Mutating a nanobody against FliS

The target is FliS, a bacterial chaperone that escorts flagellin before its export. The site is a largely helical surface, with a hydrophobic patch bordered by polar and charged residues.

Target sequence: MQNYTTLNNRRPNMNPYLVKDILEATQQQLVIKLYDLAIVSCKKHELRKTNNAIQALIDALNFEEENASQIATGLFKLYKYCQDQMRNSNYPIVVRILSELRESWVSVFNNN

Starting nanobody: EVQLVESGGGLVQAGGSLRLSCVASGISSGLAFMAWYRQPPGNERDWVATIIVIDPSYADSVKGRFTVSRDNAKNTLYLQMNSLEPEDTATYYCWDLLRRIWGQGTLVTVSS

Predicted structure:
Amino acid sequence: MQNYTTLNNRRPNMNPYLVKDILEATQQQLVIKLYDLAIVSCKKHELRKTNNAIQALIDALNFEEENASQIATGLFKLYKYCQDQMRNSNYPIVVRILSELRESWVSVFNNN
Amino acid sequence: EVQLVESGGGLVQAGGSLRLSCVASGISSGLAFMAWYRQPPGNERDWVATIIVIDPSYADSVKGRFTVSRDNAKNTLYLQMNSLEPEDTATYYCWDLLRRIWGQGTLVTVSS
């Protein structure tokens, strides 16, 4: 898989906690840290923190690579769905989706 | 190494049903980004269905007749095919979107 996405901070008023963590890690480690932040904050029912972490994942999506655009589109739908579920206090489905996504990325990163 | 192995193909009469399986080996988890394609005799490989975690999508030609699903405990992707027609005759392949690997294929023949 080719990944042309960089985790750049392009949004004004980014949460300083997110920016600090993102700037100090590799691109793969940054993605995993964003999932972990979102999962932990979701388990604590922290809407703003969770949806900001998910927004950072959305902002990192790369729609320009043709072979990656189907994945990016599917992830965009799931991330938006998770943000909506947070607004409806449906925390378990958000944890499930983000955890399964996290496991898939870790598996790919570790197995070449 | 990760390998995908399809099974469940065979000869079935029009109107019948089959369930295809795609078992992943070489990983303990990570079938969150999966698809089914099919290649009719003498034709190119066509997209059939995709599932990203909980979100399935289908080609128009199979909507309402085919259902894609996952069983994480078995590292298995399924394609339930109902109301089969001769035009569904093809070799069916599972595809891992992240790892970009194909299974070996399983032949489905639908007779009239």
């Amino acid at each position: 898989m080719q990944n042309y996405t960089t985790l750049n901070n392009r949004r004004p008023n980014m949460n300083p906690y997110l920016v600090k963590d993102i700037l100090e890690a590799t691109q793969q480690q940054l993605v995993i840290k964003l999932y972990d932040l979102a999962i932990v904050s979701c388990k604590k029912h922290e809407l703003r923190k969770t949806n900001n972490a998910i927004q950072a994942l959305i902002d990192a999506l790369n729609f320009e690579e043709e072979n990656a655009s189907q994945i990016a589109t599917g992830l965009f739908k799931l991330y938006k769905y998770c943000q909506d579920q947070m607004r409806n206090s449906n925390y378990p489905i958000v944890v499930r989706i983000l955890s399964e996504l996290r496991e898939s990325w870790v598996s790919v990163f570790n197995n070449n | 190494e990760v390998q995908l192995v399809e099974s469940g193909g065979g000869l079935v009469q029009a109107g019948g049903s089959l369930r295809l399986s795609c078992v992943a080996s070489g990983i303990s988890s990570g079938l969150a980004f999966m698809a089914w394609y099919r290649q009719p005799p003498g034709n190119e490989r066509d997209w059939v269905a995709t599932i990203i975690v909980i979100d399935p999508s289908y080609a128009d030609s199979v909507k309402g007749r085919f259902t894609v699903s996952r069983d994480n405990a078995k590292n298995t992707l399924y394609l339930q095919m109902n109301s089969l027609e001769p035009e569904d005759t093809a070799t069916y392949y599972c595809w891992d979107l992240l790892r970009r690997i194909w299974g070996q294929g399983t032949l489905v023949t639908v007779s009239s």

The patch includes FliS Ile71, Leu75, Leu78, Leu101 and Trp105. Numbering is sequential along each chain and follows no antibody scheme. Nothing here is measured in an assay: every structure and effect on binding is a model's prediction. Each mutant alters the running best, initially the starting nanobody, and its mutations carry forward only where stated.

1. How does I54N/R99Q alter the interaction, given that binder Ile54 rests on FliS Tyr81 and Ile97, while binder Arg99 hydrogen-bonds to FliS Ser107 and touches Val108? The predicted interaction is greatly diminished. No reliable pose emerges. Losing a hydrophobic contact may contribute, but the two mutations cannot be separated.

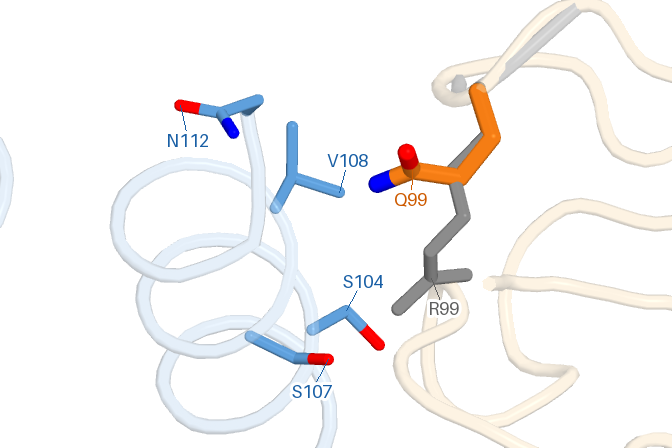
R99Q overlaid on the earlier pose near FliS Ser107 and Val108, with the old side chain gray, the new orange and target residues blue. The close-ups each come from a single predicted structure, whose polar contacts are dashed; only those that persist from model to model count as bonds in the text.

2. Should R99Y, replacing that same arginine beside FliS Ser107 and Val108, bind worse than the running best? No, it is predicted to bind about as well. Tyrosine keeps both partners and adds FliS Asn111, suggesting that this position does not need a positive charge.

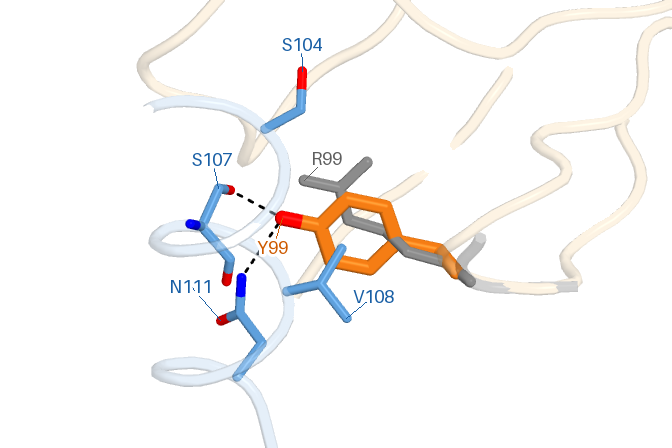
R99Y beside FliS Ser107, Val108 and Asn111.

3. Does G30S/I54D undermine the running best, whose Gly30 grazes FliS Ser104 and whose Ile54 meets FliS Tyr81 and Ile97? Yes, predicted binding falls sharply, and the nanobody cannot be placed with confidence. A charge against hydrophobic residues is plausibly costly, though the serine may share the blame.

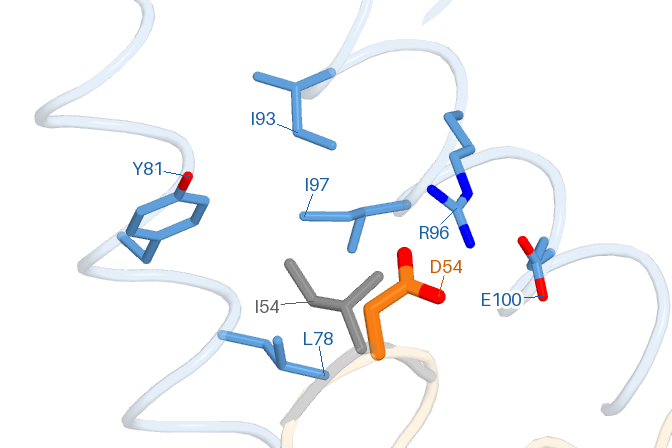
I54D overlaid on the earlier pose near FliS Leu78, Tyr81 and Ile97.

4. What is expected of I52F, where the binder's isoleucine lies against FliS Gly74? Predicted binding is comparable to the running best. The ring also reaches FliS Ile71, but binder Thr50 loses its hydrogen bond to FliS Gln70, so gain and loss may cancel.

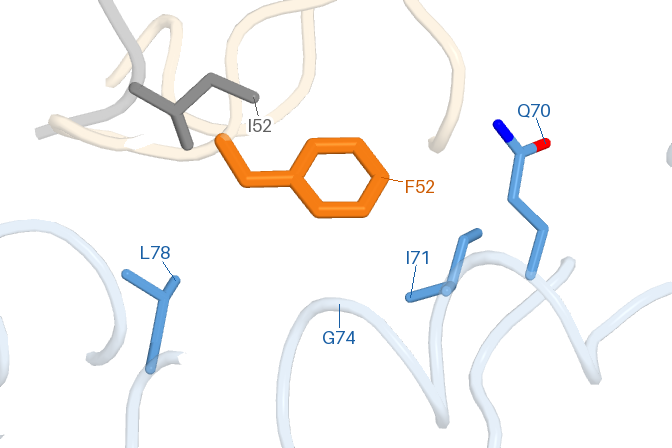
I52F beside FliS Gln70, Ile71 and Gly74.

5. Does F33N improve, impair or maintain binding, with binder Phe33 seated among FliS Ile71, Leu75, Leu101 and Ser104? It is predicted to impair binding. There is no dependable pose, but a small polar amide probably cannot replace a ring in this hydrophobic setting.

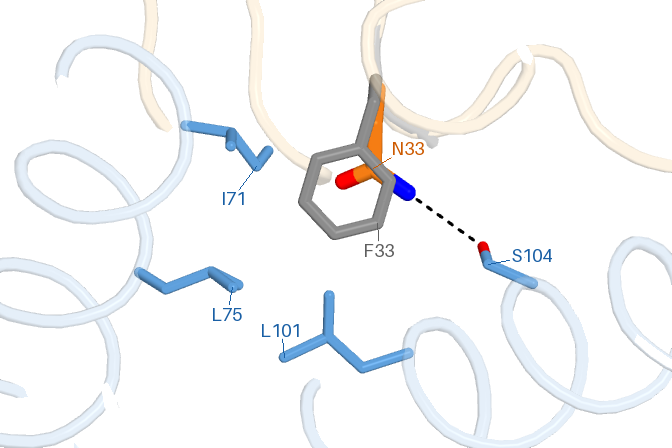
F33N among FliS Ile71, Leu75, Leu101 and Ser104.

6. How does V53Y change the interaction, given that binder Val53 touches FliS Leu78, Ile97, Glu100 and Leu101? The modelled interaction is diminished, and the pose becomes uncertain. Tyrosine may be too bulky for the space valine occupies.

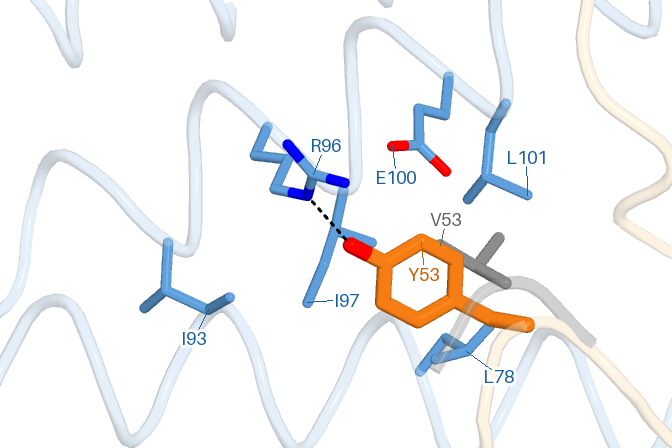
V53Y among FliS Leu78, Ile97, Glu100 and Leu101.

7. Should L97M/L98I bind worse, when binder Leu97 contacts FliS Gln70 and Ile71, and binder Leu98 contacts FliS Ile71, Trp105 and Val108? No, it is predicted to bind better and becomes the running best. The methionine keeps FliS Ile71, the isoleucine meets FliS Ser104, Trp105 and Val108, and binder Phe33 now reaches Trp105 too. Together the mutations seem to refine the hydrophobic fit.

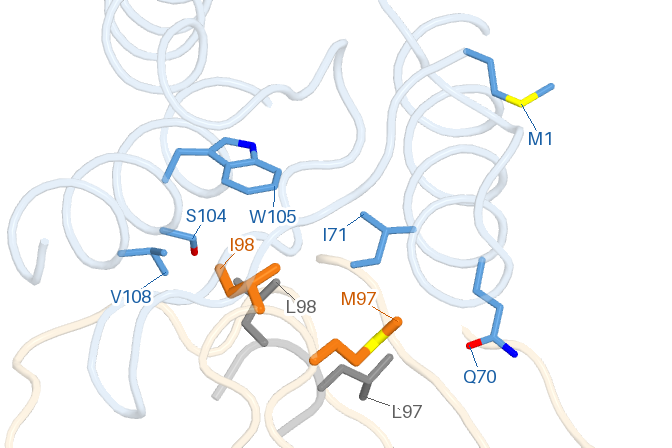
L97M/L98I near FliS Ile71, Ser104, Trp105 and Val108.

8. Does L31F/R99Q undermine this design, whose Leu31 brushes FliS Ser104 and whose Arg99 engages FliS Ser107 and Val108? Yes, severely in the prediction, which finds no convincing pose. Both mutants containing R99Q fare badly, casting suspicion on glutamine, but neither tests it alone.

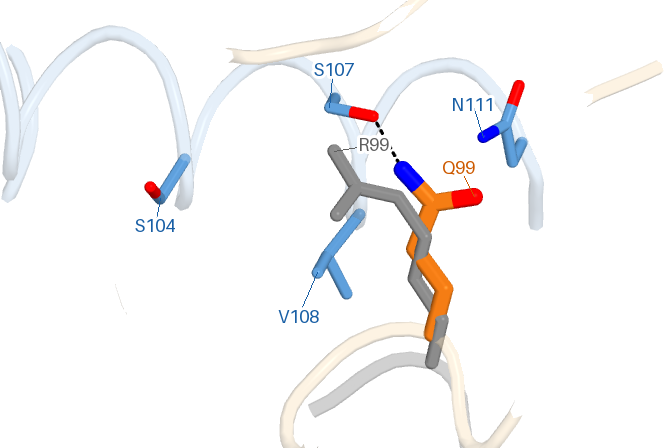
R99Q beside FliS Ser107, Val108 and Asn111.

9. What is the expected outcome of S57M, given that binder Ser57 has no consistent contact with FliS? Predicted binding is impaired. Methionine reaches FliS Gln70, while binder Ile52 loses contact with FliS Leu78, perhaps an unfavorable trade.

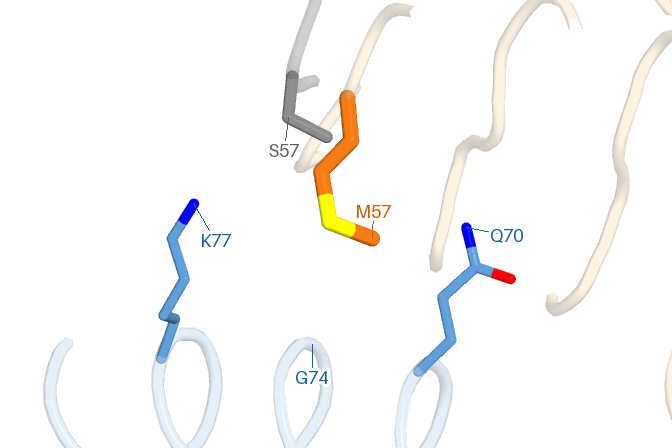
S57M near FliS Gln70, Gly74 and Lys77.

10. Does D55I improve, impair or maintain binding, when binder Asp55 forms a salt bridge with FliS Lys77 and touches Leu78? It greatly improves predicted binding and is carried forward. Isoleucine lies against both residues, and among other adjustments binder Ser29 gains a hydrogen bond to FliS Ser107. Covering the leucine and the lysine's hydrocarbon stem may be worth more than the salt bridge, since aspartate is costly to strip of water.

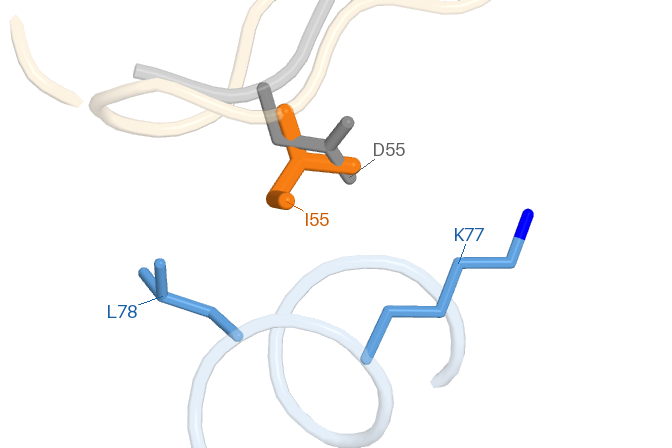
D55I beside FliS Lys77 and Leu78.

11. How does A32T/F33V alter the interaction, with binder Ala32 against FliS Glu100 and binder Phe33 in the hydrophobic patch? The predicted interaction is much weaker. Threonine adds a hydrogen bond to FliS Ser104, but valine only skims FliS Leu101. Lost ring packing is the likelier cause, though it is not isolated.

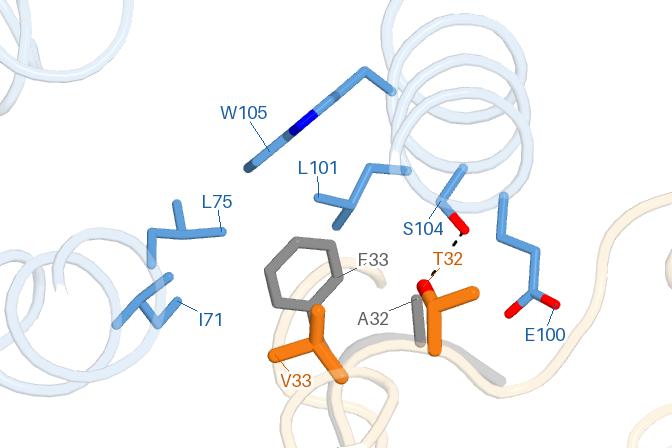
A32T/F33V near FliS Leu75, Glu100, Leu101 and Ser104.

12. Should R100Q bind worse, given that binder Arg100 touches FliS Met14 and the like-charged Arg11, and hydrogen-bonds to the backbone of FliS Pro12? No, expected binding is about the same, and the running best stands. Glutamine makes no lasting contact, so relief from repulsion may offset what is lost.

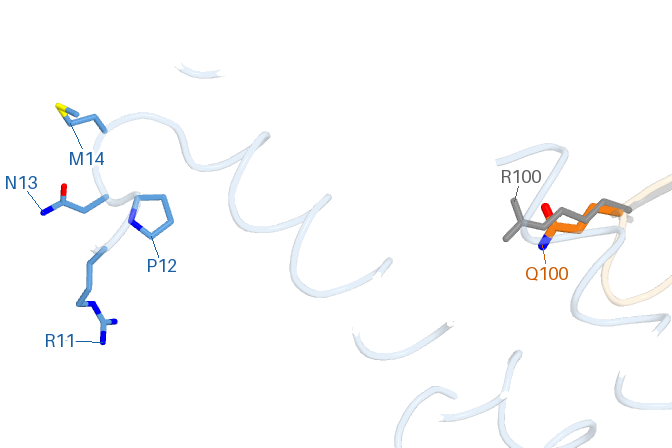
R100Q near FliS Arg11, Pro12 and Met14.

13. Does F33W undermine what binder Phe33 achieves against FliS Ile71, Leu75, Leu101, Ser104 and Trp105? Yes, computed binding is far worse. Tryptophan keeps these partners and hydrogen-bonds to Ser104, but binder Ser29, Ile52 and Ile54 lose contacts. The larger ring may nudge the surrounding loops out of place.

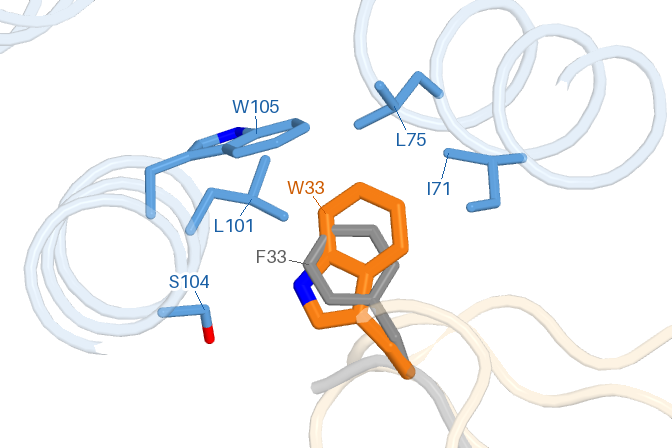
F33W among FliS Ile71, Leu75, Leu101, Ser104 and Trp105.

14. What is expected of I52G/I98V, where binder Ile52 meets FliS Ile71 and Gly74, and binder Ile98 meets FliS Ser104, Trp105 and Val108? Predicted binding is heavily impaired, with no trustworthy pose. Both mutations remove hydrophobic bulk, probably leaving too little to cover the site.

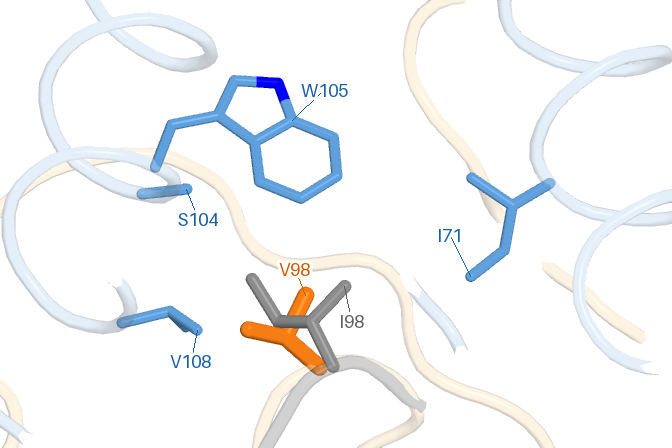
I98V overlaid on the earlier pose near FliS Ser104, Trp105 and Val108.

15. Does F33H/T50S improve, impair or maintain binding, with binder Phe33 in the patch and binder Thr50 hydrogen-bonded to FliS Gln70? It greatly impairs modelled binding. Histidine retains only FliS Leu101 and serine has no stable partner, so either loss could matter.

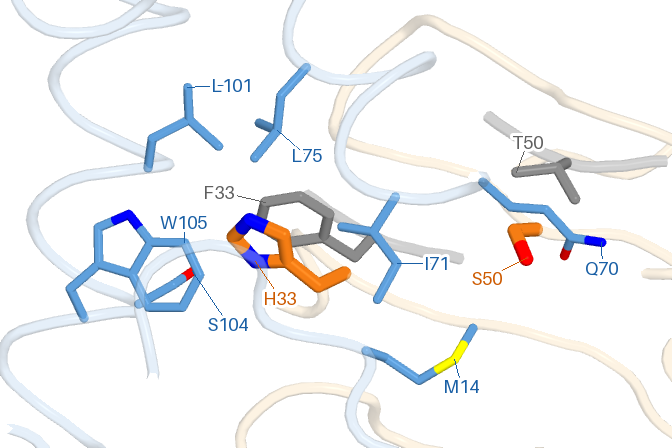
F33H/T50S near FliS Gln70, Ile71, Leu75 and Leu101.

16. How does I52W/R100E change the interaction, when binder Ile52 touches FliS Ile71 and Gly74, and binder Arg100 touches FliS Arg11, Pro12 and Met14? The predicted interaction is sharply diminished. The nanobody shifts, with tryptophan on FliS Thr73 and Gly74 and glutamate finding no steady partner. Tryptophan's bulk may drive the shift, though the charge reversal could contribute.

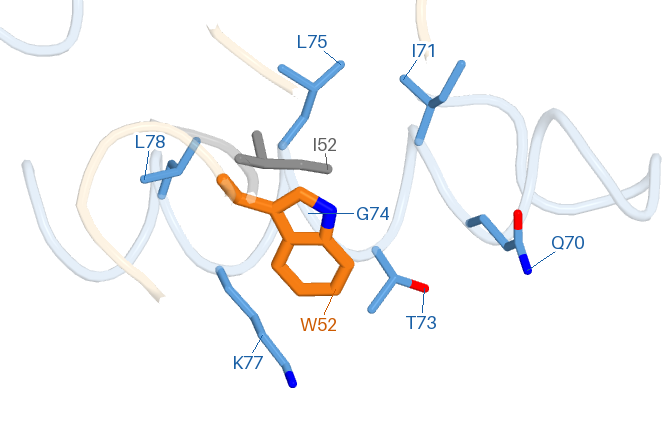
I52W near FliS Ile71, Thr73 and Gly74.

17. Should G30P/S57M bind worse, given that binder Gly30 has no regular contact and binder Ser57 only grazes FliS Gln70? No, it is predicted to bind better, and both mutations are kept. Proline rests on FliS Glu100 and Glu103, its backbone hydrogen-bonding to Ser104, while methionine covers FliS Thr73 and Gly74. Proline may steady the loop. Although S57M alone fared worse earlier, its neighbors and contacts now differ, so credit belongs to the pair.

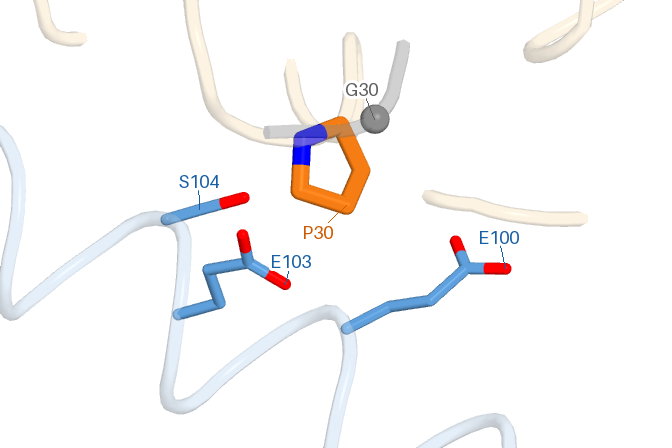
G30P beside FliS Glu100, Glu103 and Ser104.

18. Does S29P/F33Y undermine the running best, whose Ser29 touches FliS Glu103 and hydrogen-bonds to Ser107, and whose Phe33 occupies the patch? Yes, predicted binding drops steeply. Proline touches FliS Ser107 without the hydrogen bond, while tyrosine keeps the ring's contacts and hydrogen-bonds to FliS Trp105. Losing the serine's bond or crowding a hydroxyl into the patch could be responsible.

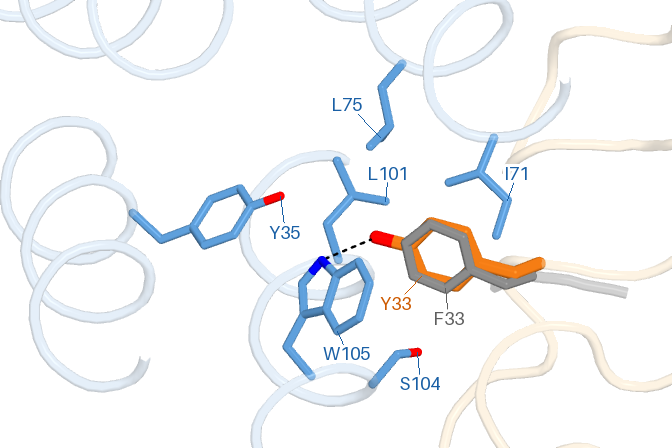
F33Y among FliS Ile71, Leu75, Leu101 and Trp105.

The best design overall is mutant 17, carrying G30P/D55I/S57M/L97M/L98I. It has a confidently modelled interface and is predicted to bind far better than the start.

Final sequence: EVQLVESGGGLVQAGGSLRLSCVASGISSPLAFMAWYRQPPGNERDWVATIIVIIPMYADSVKGRFTVSRDNAKNTLYLQMNSLEPEDTATYYCWDMIRRIWGQGTLVTVSS

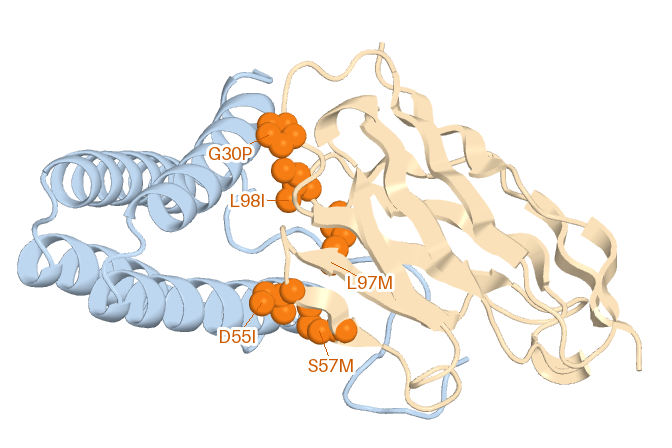
The final complex, with FliS pale blue, the nanobody pale orange and side chains that differ from the start as orange spheres.

Against FliS, the predictions favor closely fitting hydrophobic side chains. Phenylalanine at binder position 33 sits at the center, and every mutant replacing it fares worse. Binder Ile52, Val53, Ile54 and Ile55 cover the FliS helix from Ile71 to Tyr81, with isoleucine strongly preferred to aspartate at 55. Binder Met97 with Ile98, and Pro30 with Met57, are favored as pairs.

At the rim, the best model keeps polar links from binder Ser29 and Arg99 to FliS Ser107, binder Trp47 and Thr50 to FliS Gln70, and binder Arg70 and Asn72 to FliS Glu100. The binder appears to tolerate phenylalanine at 52, tyrosine at 99 and glutamine at 100. The predictions argue against tyrosine at 53 and, less certainly because the mutations come in pairs, against polar residues at 54, glycine or tryptophan at 52, and glutamine at 99. They do not favor adding a hydrogen bond at the expense of hydrophobic fit.